# Side-chain replacements in a minibinder for a nuclear transport factor 2 family protein

Target, a nuclear transport factor 2 family protein: MTSDERLSTAVDIYFRALHGCDGDLLDAVFHPTASLFDVDDGYVRVDPYPIWRQEVVSRPSPAAAGQQRDDNVVAVHWLSASCATVHVRLRILDQIFVDHLSFVLDDGRFRIVAKTWHLERTT

Starting binder: MPFEVLASLIWRNFKGNHIAYFLVKVKGQFRIAPVELDKSVDEEDVEELALEVVDEMVENGELGRQSH

All structures and effects on binding are computed and have not been tested experimentally.

## Trial 1

L23A/F30Y/R65K was predicted to improve on the starting binder and became the template. On the binder's third strand, Y30 kept phenylalanine's contacts with target E55 and S58, reached R59 and P60, and hydrogen-bonded to the S58 backbone. A23, on the second strand, lost target Q54, while K65 in the tail kept backbone bonds to target D40 and R45. Tyrosine's wider reach may have helped, but no replacement was isolated.

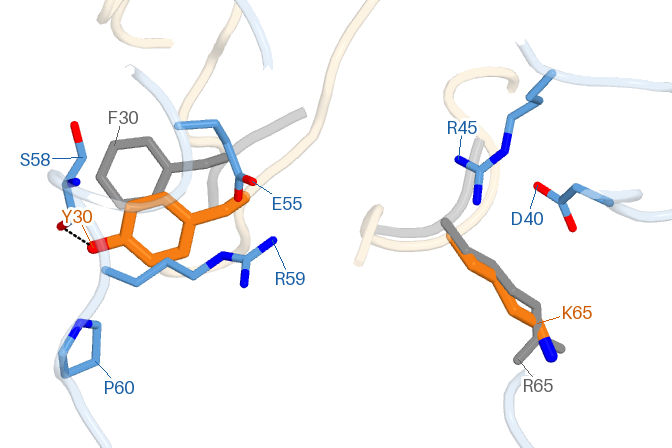
F30Y and R65K near target D40, R45, E55 and S58–P60, with old side chains gray, new ones orange and target residues blue. Throughout, dashed lines are the polar contacts of just the one model drawn; the text goes by what most predictions agree on, which may be fewer bonds.

## Trial 2

The Y21V/R31D/H68Q form was predicted to perform far worse than the template and had no reliable placement. Binder Y21 had rested on target P48 and I51, whereas R31 only grazed E55. The terminal H68 had packed against target L90, F97, K115 and W117 and hydrogen-bonded to D99 and K115. Losing either ring could have been costly.

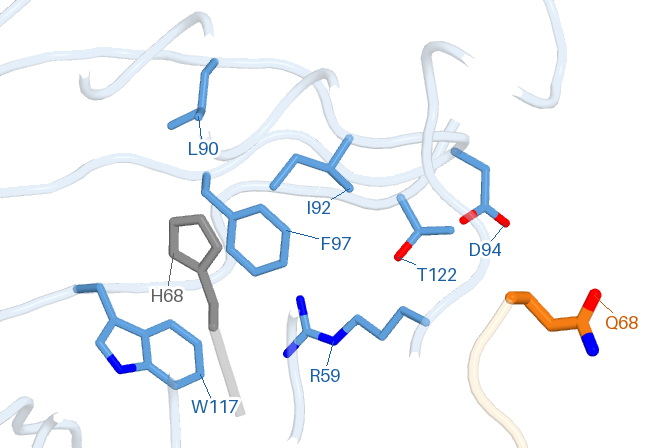
H68Q, laid onto the earlier pose, near target L90, F97 and W117.

## Trial 3

W11M/I32K/Q66E rendered the binder less potent in the prediction. Binder M11 lost tryptophan's contact with target P48. K32 exchanged packing on target D47, I51, W52 and E55 for salt bridges to D47 and E55, and E66 paired with target R59. Binder Y30 also lost hold of S58 and R59. The charge pairs apparently did not repay the lost packing.

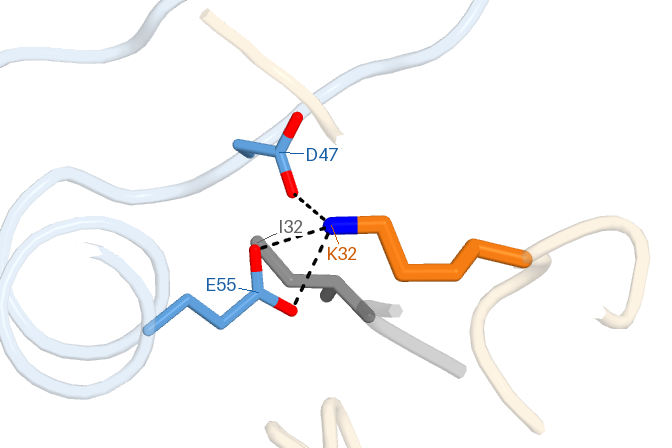
I32K beside target D47 and E55, with the old binder laid onto the new pose.

## Trial 4

The K65S replacement enhanced predicted affinity and was carried forward. Serine kept the backbone bonds to target D40 and R45 and added side-chain hydrogen bonds to both. A hydroxyl can both donate and accept, which may have helped in this particular template.

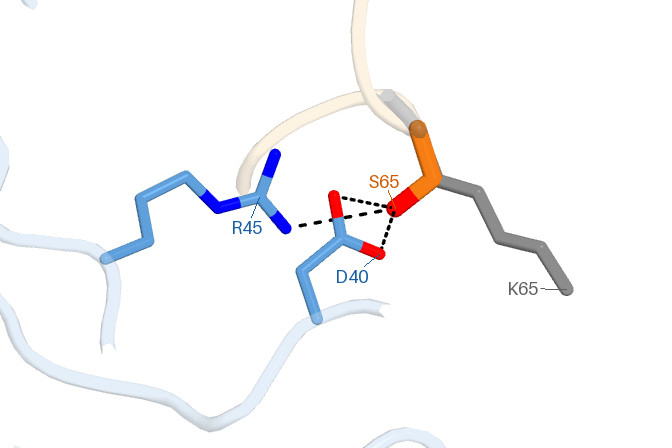
K65S beside target D40 and R45.

## Trial 5

Weaker binding was computed for E52D/S65K/Q66P. Binder position 52, in the helix, had no stable target contact before or after. K65 gave up serine's side-chain bonds but packed on target D40, and P66 gained a backbone bond to target R45. These mixed changes did not identify a cause.

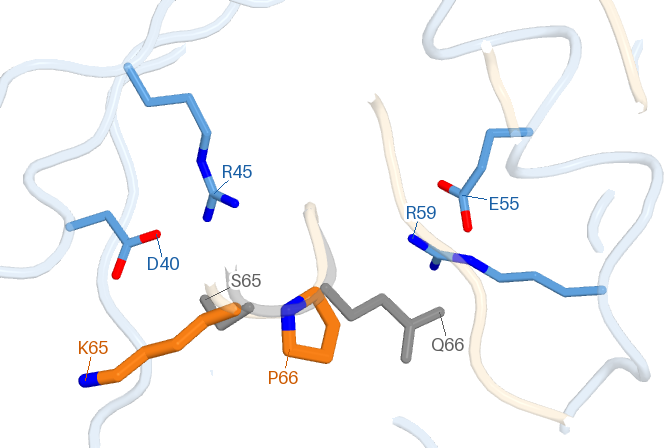
S65K and Q66P near target D40, R45, E55 and R59.

## Trial 6

L6M/A7T/L9N brought a large predicted regression, with no dependable binding arrangement. On the binder's first strand, L6 had met target S58, A7 had met Q54, and L9 had covered P48 and I51. Polar asparagine was plausibly a poor partner for that nonpolar pair, although its effect was not isolated.

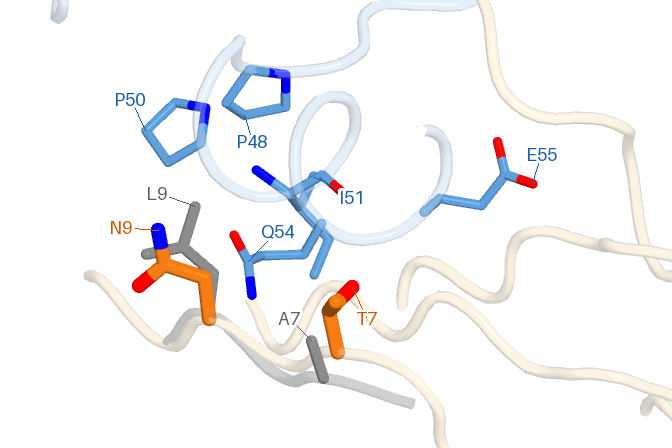
L9N and A7T, laid onto the earlier pose, near target P48, I51 and Q54.

## Trial 7

The A7G form was predicted to perform about on a par with the template and was not retained. Without alanine's methyl group, the position only brushed target Q54 and I51, suggesting that the packing on Q54 had contributed little.

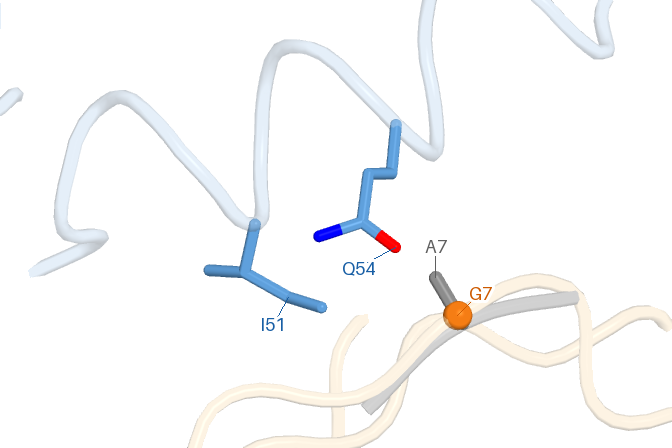
A7G near target I51 and Q54.

## Trial 8

Y30N/S65K/H68N made the modeled binder much less potent. Binder N30 hydrogen-bonded to target E55 but no longer reached S58, R59 or P60. N68 still touched target F97 and W117, yet lost L90 and the side-chain bonds to D99 and K115. K65 again lacked serine's bonds. Shrinking both rings probably removed too much complementary surface.

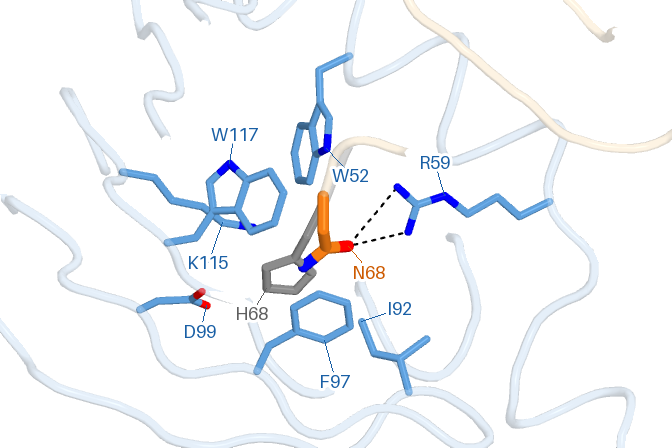
H68N near target F97, D99, K115 and W117.

## Trial 9

The A7G/W11Q/G64P replacements raised predicted affinity and gave the new template. Binder G7 and Q11 only skimmed target Q54 and P48, where their predecessors had packed, and P64 remained as marginal to target D40 and R45 as glycine. The contacts did not explain the gain. Proline may have stiffened the tail, but it was not tested alone.

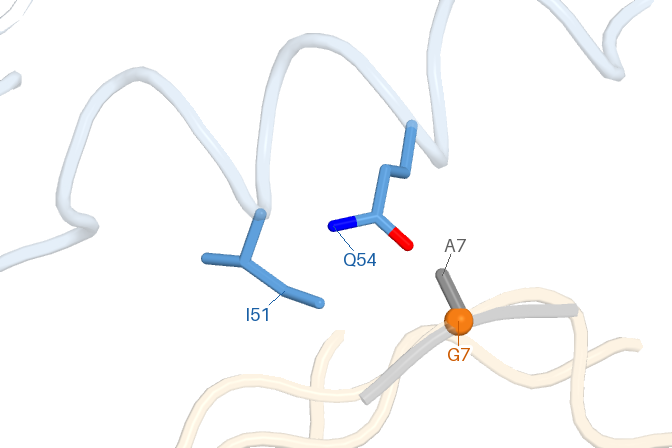
A7G near target I51 and Q54.

## Trial 10

Essentially unaltered binding was computed for I19V, and the template stood. Neither side chain at this second-strand position held a steady target contact, so removing one carbon plausibly mattered little, even though binder Q11 settled against target P48.

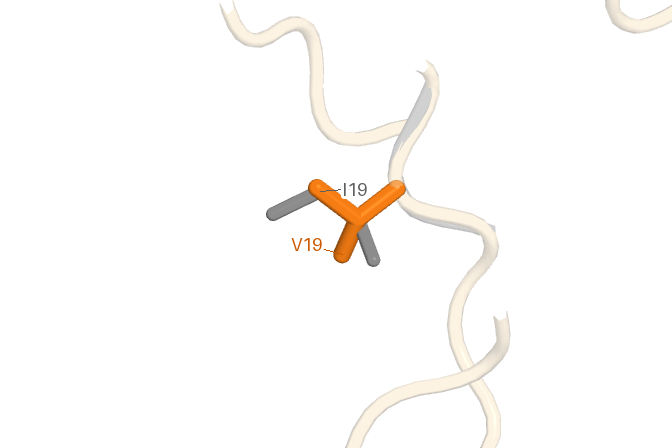
I19V, with no target residue close enough to be drawn.

## Trial 11

H68N was a predicted regression from the template. Asparagine kept contact with target F97 and W117 and a backbone bond to K115, and gained a bond to R59. It lost packing on L90 and K115, the backbone bond to W52 and the side-chain bonds to D99 and K115. This lone replacement suggested that the site favored histidine's combination of a flat ring and polar nitrogens.

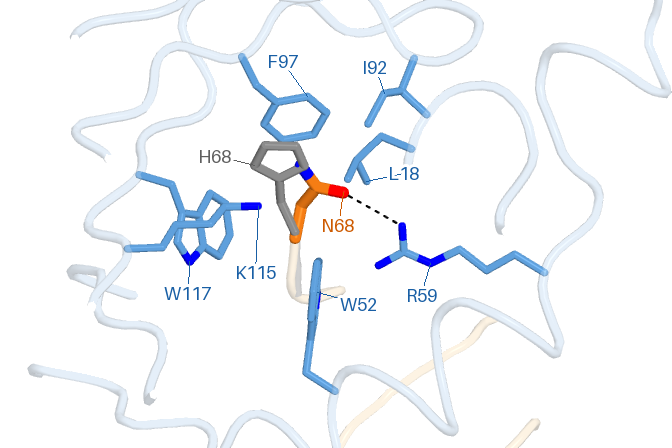
H68N near target W52, R59, F97, K115 and W117.

## Trial 12

The L6E/A23L/H68F form fared far worse than the template in the prediction. Binder F68 packed on target R59, I92, F97 and W117 but could not reproduce histidine's side-chain hydrogen bonds. E6 lost target S58, L23 traded target I51 for Q54, and binder Y30 lost R59 and P60. A ring alone may not have sufficed at position 68, though the other replacements clouded that inference.

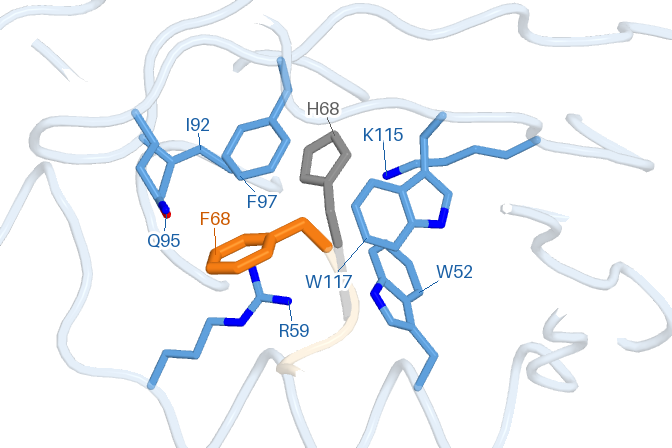
H68F near target R59, I92, F97 and W117.

## Trial 13

S8T/I19V/S65K left predicted potency about the same and was not adopted. Binder position 8 still only grazed target I51 and Q54, and 19 stayed out of contact. K65 kept just the backbone bond to target R45. New packing by binder L9, Q11 and P64, on target P50, P48 and R45 respectively, may have compensated.

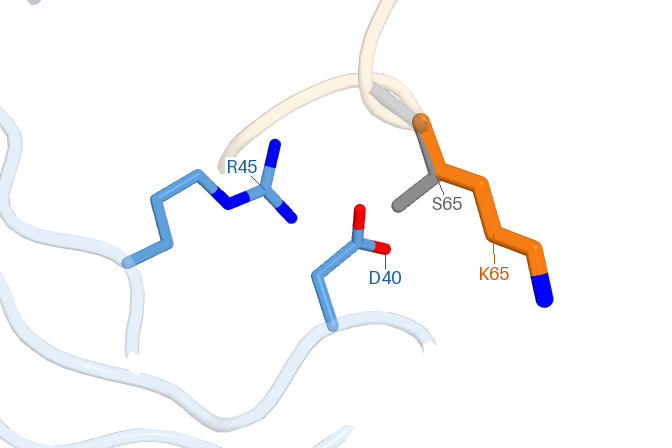
S65K beside target D40 and R45.

## Trial 14

The Y30K/P64R/Q66E replacements sharply reduced predicted affinity, and the binder's placement became uncertain. Binder P64 and Q66 had made only glancing contacts, whereas Y30 had spanned target E55 and S58–P60. Loss of the ring was a plausible cause, as was a more flexible tail without proline.

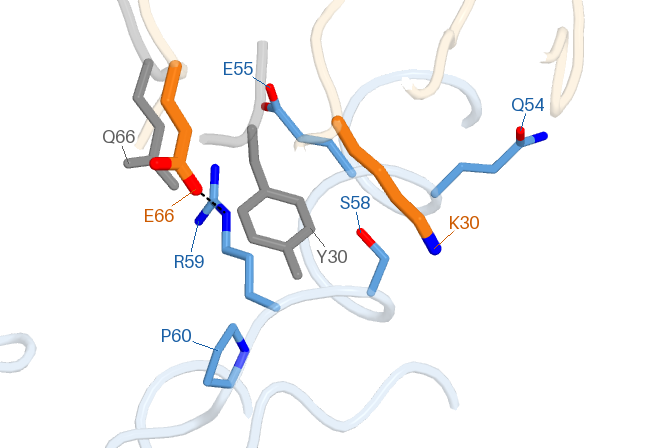
Y30K and Q66E near target E55, S58, R59 and P60.

## Trial 15

Binding was computed to be about unchanged for S65K, so serine stayed. Lysine retained only the backbone bond to target R45, but binder P64 packed on R45 and Q66 bonded to target E55. Serine's advantage in trial 4 thus seemed to depend on its surroundings.

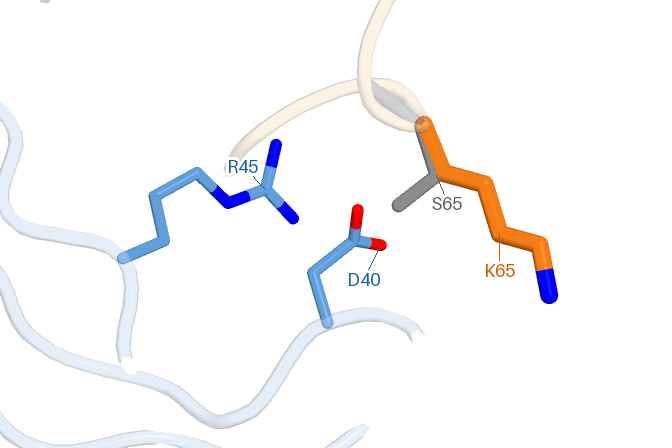
S65K next to target D40 and R45.

## Trial 16

L6S was a large predicted step back from the template. Serine hydrogen-bonded to target Q54 in place of leucine's packing on S58. Binder A23 lost target I51 and E55, and Y30 lost E55, although binder R31 gained a salt bridge to it. Leucine's bulk probably helped seat the binder's sheet against the target helix.

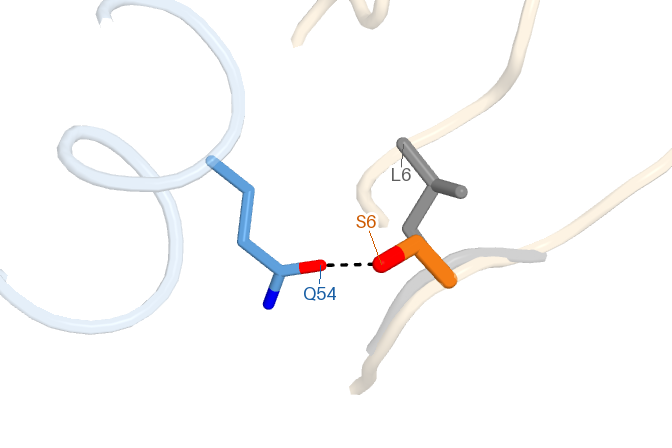
L6S beside target Q54, with the old binder laid onto the new pose.

## Trial 17

The Q66P form was predicted to roughly match the template and was not kept. Glutamine had lain only loosely against the target. Proline gained a backbone bond to target R45 while binder S65 lost its side-chain bond to that residue, perhaps an even exchange.

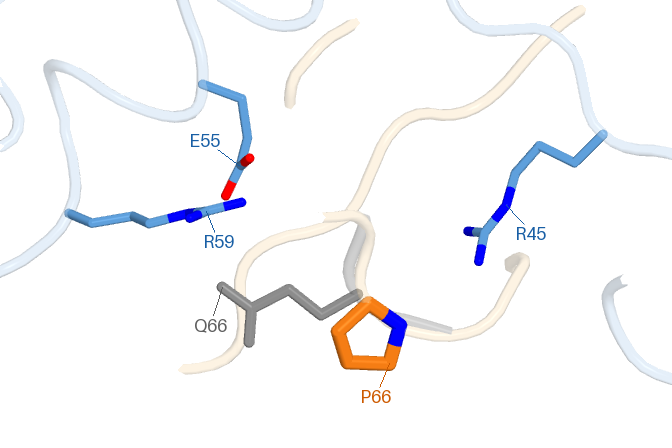
Q66P near target R45, E55 and R59.

## What the predictions favor

The best design came from trial 9 and carried A7G/W11Q/L23A/F30Y/G64P/R65S. It was predicted to bind far better than the starting binder, with a confidently modeled interface.

Final binder: MPFEVLGSLIQRNFKGNHIAYFAVKVKGQYRIAPVELDKSVDEEDVEELALEVVDEMVENGELPSQSH

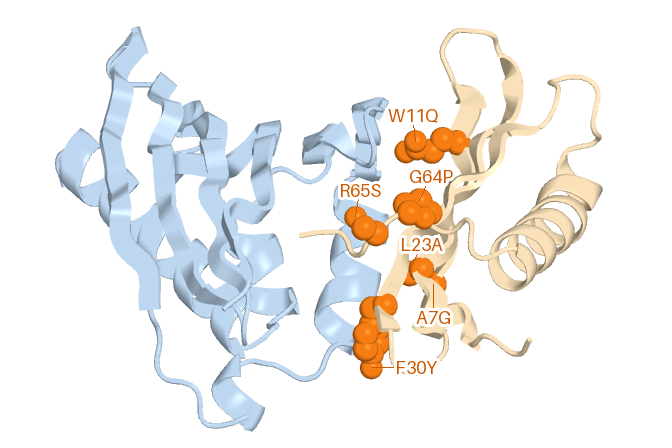
The final complex, with the target pale blue, the binder pale orange and side chains that differ from the start as orange spheres.

The predictions favored a largely nonpolar sheet face against target P48 and the I51–S58 helix. Binder L9, Y21, A23 and I32 surrounded target I51, while leucine at 6 met S58 and tyrosine at 30 extended to R59 and P60. In the tail, they favored histidine at 68, packed against target L90, F97 and W117 and bonded to D99 and K115. Binder S67, never varied, bonded to target D47 and R59. Serine at 65 suited target D40 and R45, although lysine did about as well in the final template. Binder positions 7, 8, 19 and 66 tolerated the replacements made in the neutral trials.

The clearest changes to avoid were serine at binder position 6 and asparagine at 68, each unfavorable alone. Evidence from combined replacements also argued against polar or charged side chains at 9 and 32 and against removing the rings at 21 and 30. New hydrogen bonds and salt bridges generally did not make up for lost packing at these key positions.